# Substitutions in a minibinder against orotidine 5'-phosphate decarboxylase

The starting design was a 91-residue helical minibinder that lay against orotidine 5'-phosphate decarboxylase mainly through its second helix, with support from the third. All structures and binding effects described here were computed, and none were measured.

Target sequence: MPVDPAHRLIFALDVATAAEAHRLVATLHDAVRFYKVGLELFLAAGFPLVDRLLEQDKQVFLDLKLYDIPETVARAVRQIRTRPITFTTVHGDDAILHAACRERGEVGILAVTVLTSLDRRGLEELGITIDVHDLVLARARRAAQAGCTGVIASAQEARRIKESCGASLAVVTPGIRPAENRPADDQKRVMTVEEAIDSGSDHLVVGRPIRDAADPYAAAVRIQESIHAALAQRKGREERLPAGAPPGDAQA

Starting binder sequence: SSDEAIDALQDAANDREAAVILKELARIKKDGPGSVSKEVQNRVLQRLLLAFLYAENRGVRLGGGLLEVLRRIAEYQKAAKEAYKVMKAKN

Folding the sequences together gives this model.
């Protein structure tokens, strides 16, 4: 099923208190339909904040990055599934992912595919050389096999993940900034909305460009407009491609 | 149910790993999260997070100073991650 354009933007609600969170949600109103609640805010505000968002018909990504032995992760997922939370994140290998997906109910499990420093060091100590992008792709395939709803991955990885794992595996891409908000010195490190959509990302997580804007509502509206425009451009390119062309994630 | 929530809170304190968690918790309380490895930090964080989830579903607060330790670890890891990004950008 295609993702509703309005739900492609996930706003990272990275504030310290429930009061700040409620104020920002009210300010953002209908411009943001999907919120990410991270560990710090969740520890400060708990399920009451999540319940308030759900009552306002917002989707919630509870981004806790669970990473423990399979039974402990399964127990955590059982607590999370008591709410219609759209996504939660799990690190780990196959056994952990299988345990989370077994217990998930309607909650979407997002697997983290990014290598940790420990993962890289372990491979190097064994003398194993592998393309980091191939390892991310292998992790995405294993996540799909485990029954995960999607993966956390950069836009640089999205095209290959979609090609290998199919369109049904969601790609949720953090760290997105509008092109006009990129720091001049760091522009190469920051993906724009257009680049992420073109690469095949299904959801874009945006934080500071909205939170720290002079007018957060207007900033969110502009990002929603950029998403719609990028989707229209992608659709137009796909319709012009000859029959049998590679998947329409741009350059194939 | 309420019985499952009570069991989960007791499991956080009483499972075969409870003694290990309490020892690591004491070390973190005394010397801060940076006094132990990231693996130990994560072990304590994940078990306290499970207890927090159970408490939240029951409408009770995670007590005994445990929420404070959980928040300290989360804050420490966030600060360390930001410091690493700054160092890497300079190279």
């Amino acid at each position: 099923m295609p993702v509703d354009p309005a739900h492609r933007l996930i706003f990272a609600l990275d504030v310290a208190t429930a009061a700040e969170a409620h104020r920002l949600v009210a300010t953002l109103h209908d411009a943001v339909r999907f919120y990410k609640v991270g560990l710090e805010l969740f520890l400060a505000a708990g399920f009451p904040l999540v319940d308030r968002l759900l009552e306002q018909d917002k989707q919630v990504f509870l981004d806790l990055k669970l990473y423990d032995i399979p039974e402990t992760v399964a127990r955590a997922v059982r607590q999370i599934r008591t709410r219609p939370i759209t996504f939660t994140t799990v690190h780990g290998d196959d056994a952990i992912l299988h345990a989370a997906c077994r217990e998930r109910g309607e909650v979407g499990i997002l697997a983290v595919t990014v290598l940790t420093s420990l993962d890289r060091r372990g491979l190097e100590e064994l003398g194993i050389t592998i393309d980091v992008h191939d390892l991310v792709l292998a992790r995405a395939r294993r996540a799909a096999q485990a029954g995960c709803t999607g993966v956390i991955a950069s836009a640089q990885e999205a095209r290959r993940i979609k090609e290998s794992c199919g369109a049904s595996l969601a790609v949720v891409t953090p760290g997105i900034r509008p092109a006009e908000n990129r720091p001049a010195d760091d522009q190469k490190r920051v993906m724009t909305v257009e680049e992420a959509i073109d690469s095949g990302s299904d959801h874009l997580v945006v934080g500071r460009p909205i939170r720290d804007a002079a007018d957060p509502y207007a900033a969110a509206v502009r990002i929603q407009e950029s998403i719609h425009a990028a989707l229209a451009q992608r659709k137009g390119r796909e319709e012009r491609l000859p029959a049998g062309a590679p998947p329409g994630d741009a350059q194939a | 149910s309420s019985d499952e929530a009570i069991d989960a809170l007791q499991d956080a304190a009483n499972d075969r790993e409870a003694a290990v968690i309490l020892k690591e918790l004491a070390r973190i309380k005394k010397d801060g999260p940076g006094s132990v490895s990231k693996e130990v930090q994560n072990r304590v964080l994940q078990r306290l997070l499970l207890a927090f989830l159970y408490a939240e579903n029951r409408g009770v607060r995670l007590g005994g100073g445990l929420l404070e330790v959980l928040r300290r670890i989360a804050e420490y890891q966030k600060a360390a991650k930001e410091a690493y990004k700054v160092m890497k950008a300079k190279n």

In the middle of helix 2, the binder's Leu49, Leu50, Phe52 and Leu53 covered a largely hydrophobic target surface that included Leu39, Phe42, Leu43, Phe47, Leu64 and Ala76. On one side, the binder's Asn42, Gln46 and Arg47 made polar contacts around the target loop carrying Tyr67 and Asp68. On the other, its Glu56 and Asn57 made hydrogen bonds around target Phe47 and Gln79.

Each design was built from and compared with the best one so far, called the reference.

## N42H + N57Q + A74L

Together, N42H + N57Q + A74L gave a large predicted loss. The binder's His42 kept the hydrogen bond to the backbone of target Tyr67, and Leu74 touched target Leu39 as alanine had. The longer Gln57 still bonded to target Thr82 and Arg83 but gave up Gln79 and Phe47, while binder Arg71 lost its hold on target Leu43. These missing contacts may have mattered, though no one substitution could be blamed.

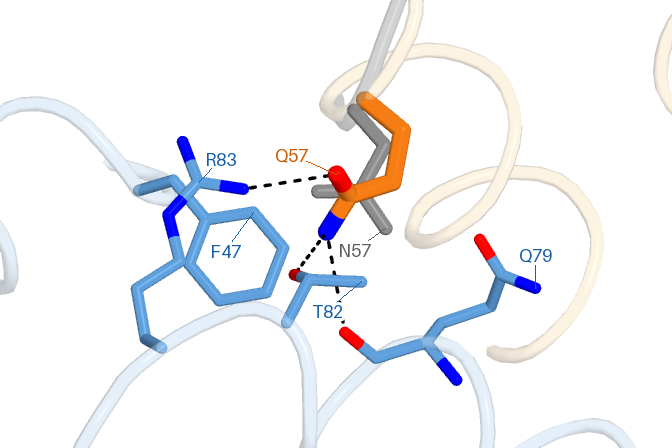
N57Q is shown with the old side chain in gray, the new one in orange, and target Phe47, Gln79, Thr82 and Arg83 in blue. Each close-up shows one of several predicted models, with close polar atoms joined by dashes; some don't hold up in repeat predictions, and the text doesn't count them.

## A74M

A74M alone produced a predicted loss. On helix 3, alanine had touched only target Leu39, whereas methionine also reached Glu40 and Leu43. However, binder Arg71 again let go of target Leu43, and binder Asn42 lost its backbone hydrogen bond. Since both Leu74 and Met74 coincided with the Arg71 change, bulk here may have disturbed the seating of helix 3.

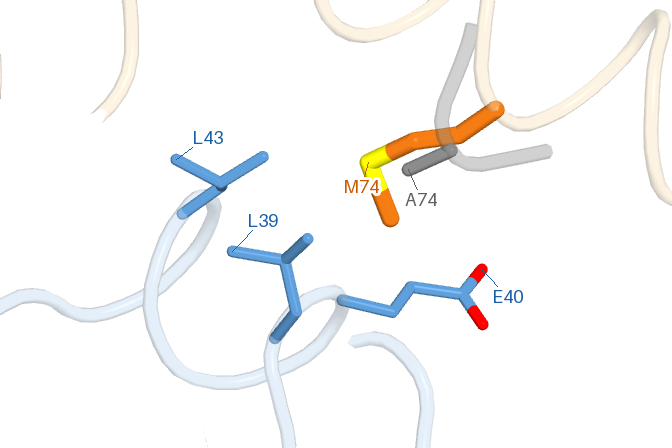
A74M is shown beside target Leu39, Glu40 and Leu43.

## E17M + L49W + Y54Q

A large predicted loss followed E17M + L49W + Y54Q. The binder could not be placed reliably, so its new contacts were unknown. In the reference, Glu17 on helix 1 had no steady partner, Leu49 rested against target Leu39 and Leu64, and Tyr54 lay on target Gln79. Tryptophan may have been too big for the leucine's place, but its effect was not isolated.

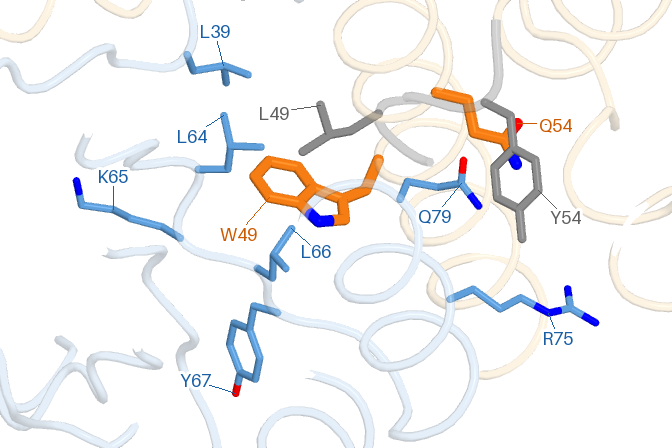
L49W and Y54Q are laid onto the reference pose near target Leu39, Leu64, Arg75 and Gln79.

## Q46E

With Q46E, the predicted loss was large, and no dependable binding arrangement emerged. The binder's Gln46 had nestled against target Leu66, Tyr67 and Asp68 and hydrogen-bonded to the Tyr67 backbone. Glutamate has nearly the same shape, but it cannot donate a hydrogen bond and would bring negative charge close to Asp68. Either difference could account for the result.

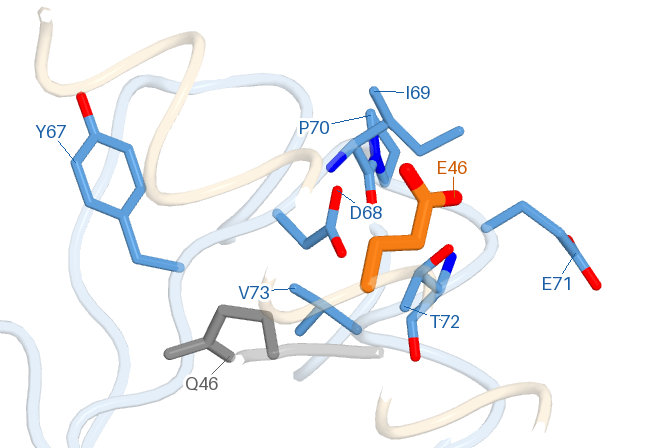
Q46E is laid onto the reference pose near target Tyr67, Asp68, Ile69 and Thr72.

## F52W

F52W brought a large predicted loss. Tryptophan kept the phenylalanine's contacts with target Phe42 and Leu43 and added Gly46, but the binder shifted and its Asn42 lost the bond to target Tyr67. The larger ring probably fitted only by displacing the helix.

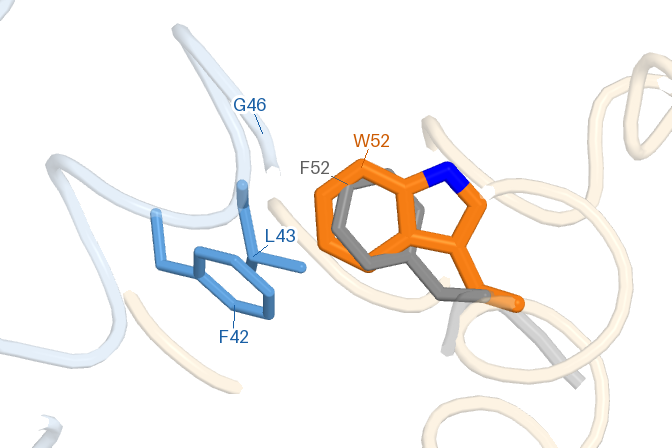
F52W is shown against target Phe42, Leu43 and Gly46.

## L49I + F52L + Y54F

The predicted loss for L49I + F52L + Y54F was large, and the binder's position became uncertain. All three substitutions on helix 2 looked conservative. Yet isoleucine changed the branching next to target Leu39 and Leu64, leucine removed the ring facing target Phe42 and Leu43, and phenylalanine removed a hydroxyl near target Gln79. The combination suggested that this surface needed particular shapes as well as hydrophobicity.

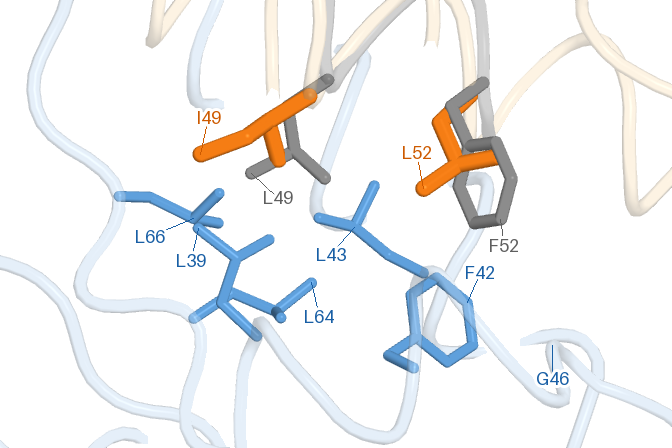
L49I and F52L are shown with target Leu39, Phe42, Leu43 and Leu64.

## L50I

L50I led to a large predicted loss. The binder's leucine had lain against target Arg75 and Ala76, whereas isoleucine touched Thr72 and Ala76. The binder moved, losing the Asn42 hydrogen bond and the contact of its Ala74 with target Leu39. Isoleucine branches closer to the backbone, which may have kept the helix from settling as before.

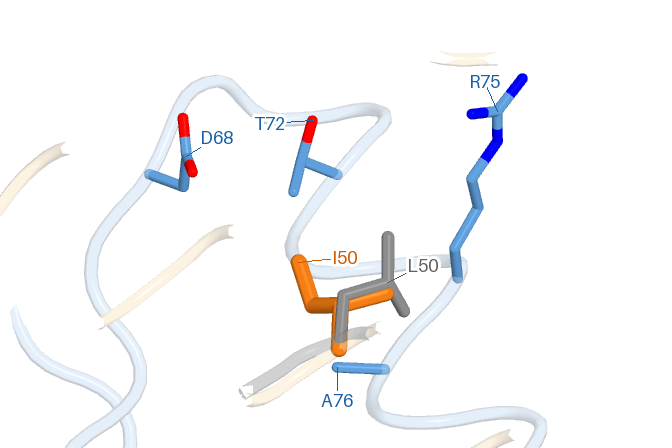
L50I is shown beside target Asp68, Thr72, Arg75 and Ala76.

## Y54E

Y54E yielded a predicted gain and became the reference. Like tyrosine, the binder's glutamate lay against target Gln79, but it also formed a salt bridge with target Arg75. This charge pairing was the likeliest source of the gain. Binder Leu50 and Leu53 picked up contacts with target Thr72 and Leu64, respectively. The Asn42 hydrogen bond disappeared here too, so its absence alone was unlikely to explain the earlier losses.

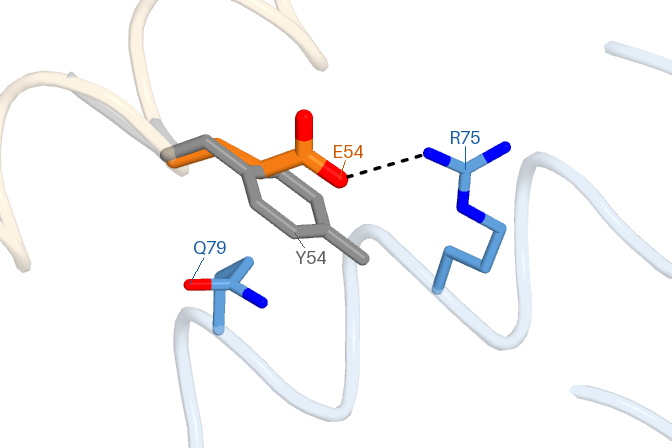
Y54E is shown with target Arg75 and Gln79.

## E75P

Adding E75P caused a large predicted loss and left the binding mode unresolved. The binder's Glu75 had sat near target Glu40, a pairing of like charges. Proline removed that charge, but it lacks a backbone NH and tends to kink helices. Distortion of helix 3 plausibly outweighed any relief from repulsion.

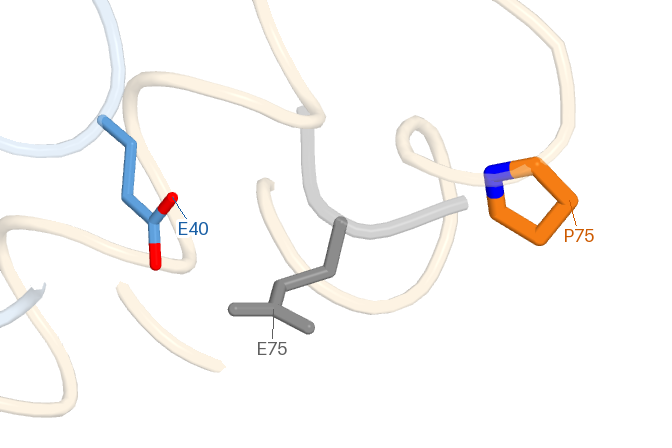
E75P is laid onto the reference pose near target Glu40.

## D31N + E56Q + L70K

For D31N + E56Q + L70K, the result was a predicted gain, and all three were carried forward with Y54E in the new reference. The binder's Gln56 kept the contact and backbone hydrogen bond with target Phe47 but no longer touched Gly46. Lys70 gave up the leucine's contact with target Leu43, and position 31 had no steady partner before or after.

The binder also shifted. Its Asn14 and Glu17 on helix 1 formed a hydrogen bond and a salt bridge, respectively, with target Arg75, and its Asn42 regained the bond to target Tyr67. These may have outweighed the nonpolar contacts lost by binder Leu45, Arg47 and Leu50, but the credit could not be assigned to any one substitution.

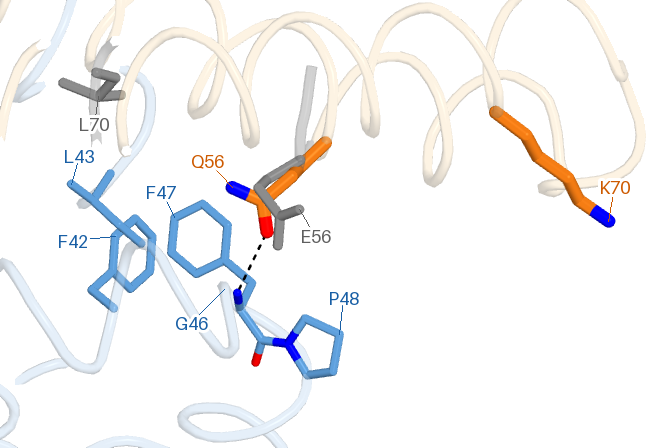
E56Q and L70K are shown with target Phe42, Leu43, Gly46 and Phe47.

## N42M + Q46F + F52I

N42M + Q46F + F52I resulted in a large predicted loss. The binder's Met42 and Phe46 both touched target Tyr67, but neither side chain could hydrogen-bond to its backbone as the amides had. Ile52 only grazed target Leu43, where phenylalanine had covered Phe42, Leu43 and Gly46. Binder Arg47 also lost its bond to target Thr72. Weaker polar anchoring and thinner hydrophobic coverage may both have contributed.

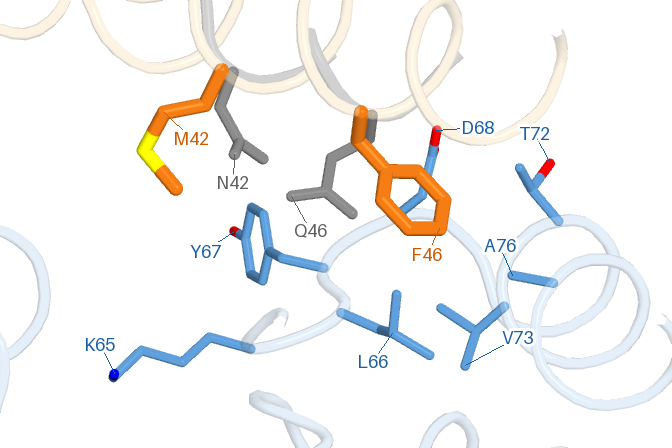
Q46F and N42M are shown near target Leu66, Tyr67 and Asp68.

## E17R + L49F + L50Y

E17R + L49F + L50Y came with a large predicted loss, and no trustworthy placement was found. Arginine put a positive charge where the binder's Glu17 had paired with target Arg75. Rings replaced the two leucines that had fitted against target Leu39, Phe42, Leu64, Arg75 and Ala76. Repulsion, crowding or both could have been responsible.

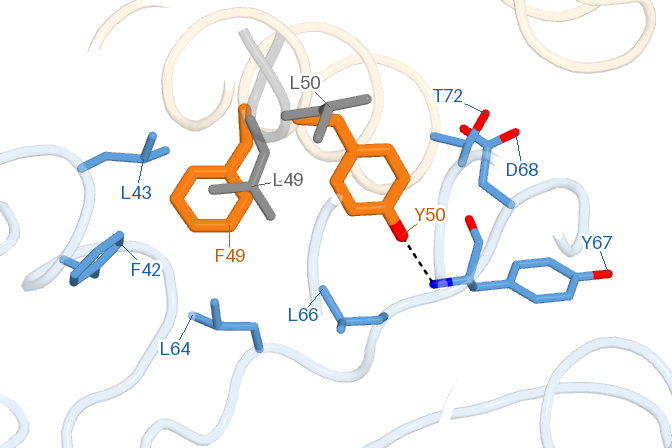
L50Y and L49F are shown with target Phe42, Leu64, Leu66 and Thr72.

## R43Y

The single substitution R43Y showed a large predicted loss. On helix 2, arginine and tyrosine alike only brushed target Asp68, so the contacts did not explain the result. Losing a positive charge near that aspartate was one possible cause.

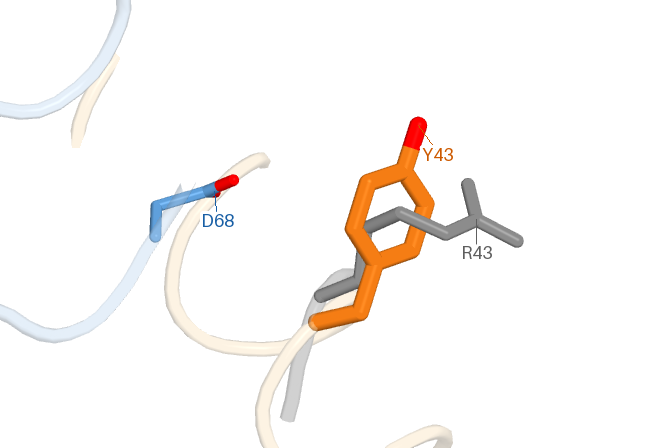
R43Y is shown next to target Asp68.

## L49V + L50F + E54N

A large predicted loss accompanied L49V + L50F + E54N, and the binder could not be located with confidence. Valine shortened the side chain facing target Leu39, Phe42 and Leu64, while phenylalanine enlarged the one facing target Ala76. Neutral asparagine could not maintain the salt bridge to target Arg75. Their separate effects remained unknown.

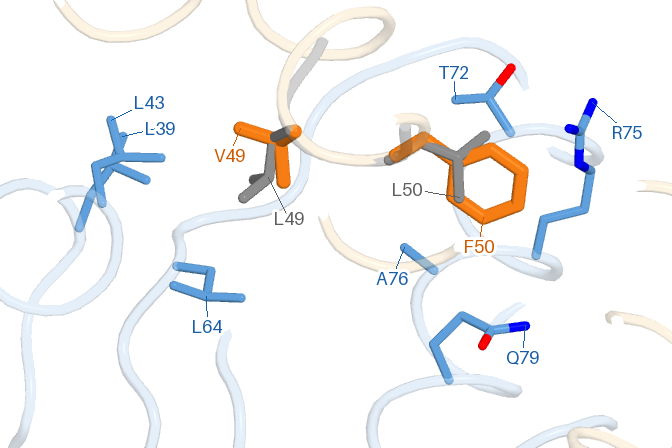
L49V and L50F are laid onto the reference pose near target Leu39, Leu64, Arg75 and Ala76.

## What the predictions favored

The best design carried D31N + Y54E + E56Q + L70K. It showed a large predicted gain over the start, with a confidently modelled interface.

Final binder sequence: SSDEAIDALQDAANDREAAVILKELARIKKNGPGSVSKEVQNRVLQRLLLAFLEAQNRGVRLGGGLLEVKRRIAEYQKAAKEAYKVMKAKN

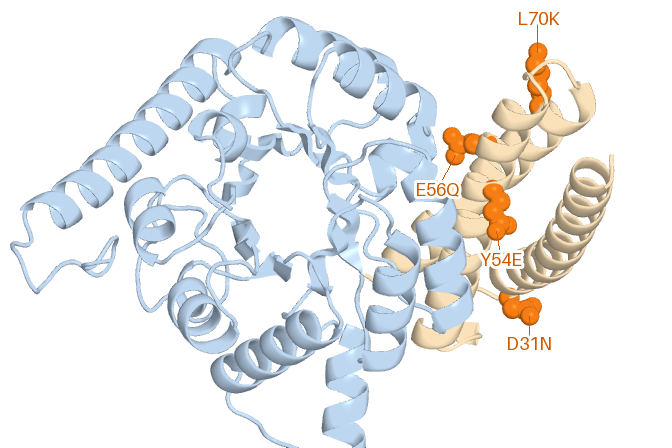
The final complex is shown with the target in pale blue, the binder in pale orange, and the side chains that differ from the start as orange spheres.

The predictions favored a closely fitted hydrophobic center of binder Leu49, Leu50, Phe52 and Leu53. Every design that altered position 49, 50 or 52 was a predicted loss, although position 49 never changed alone and position 53 went untested.

Around that center, they favored polar side chains matched to their partners. The binder's Gln46 and Asn42 offered neutral amides to the backbone of target Tyr67, and its Arg47 paired with target Asp68. Binder Glu54 and Glu17 supplied negative charge to target Arg75, with Glu54 the only gain traced to a single substitution. Binder Gln56 and Asn57 hydrogen-bonded around target Phe47, Gln79 and Arg83, while Gln77, Ala80, Lys81 and Tyr84 on helix 3 all met target Leu43.

The predictions argued against resizing or rebranching the central side chains, placing an acid at binder position 46, replacing binder Arg43 with tyrosine, adding bulk at binder position 74, and putting proline within helix 3.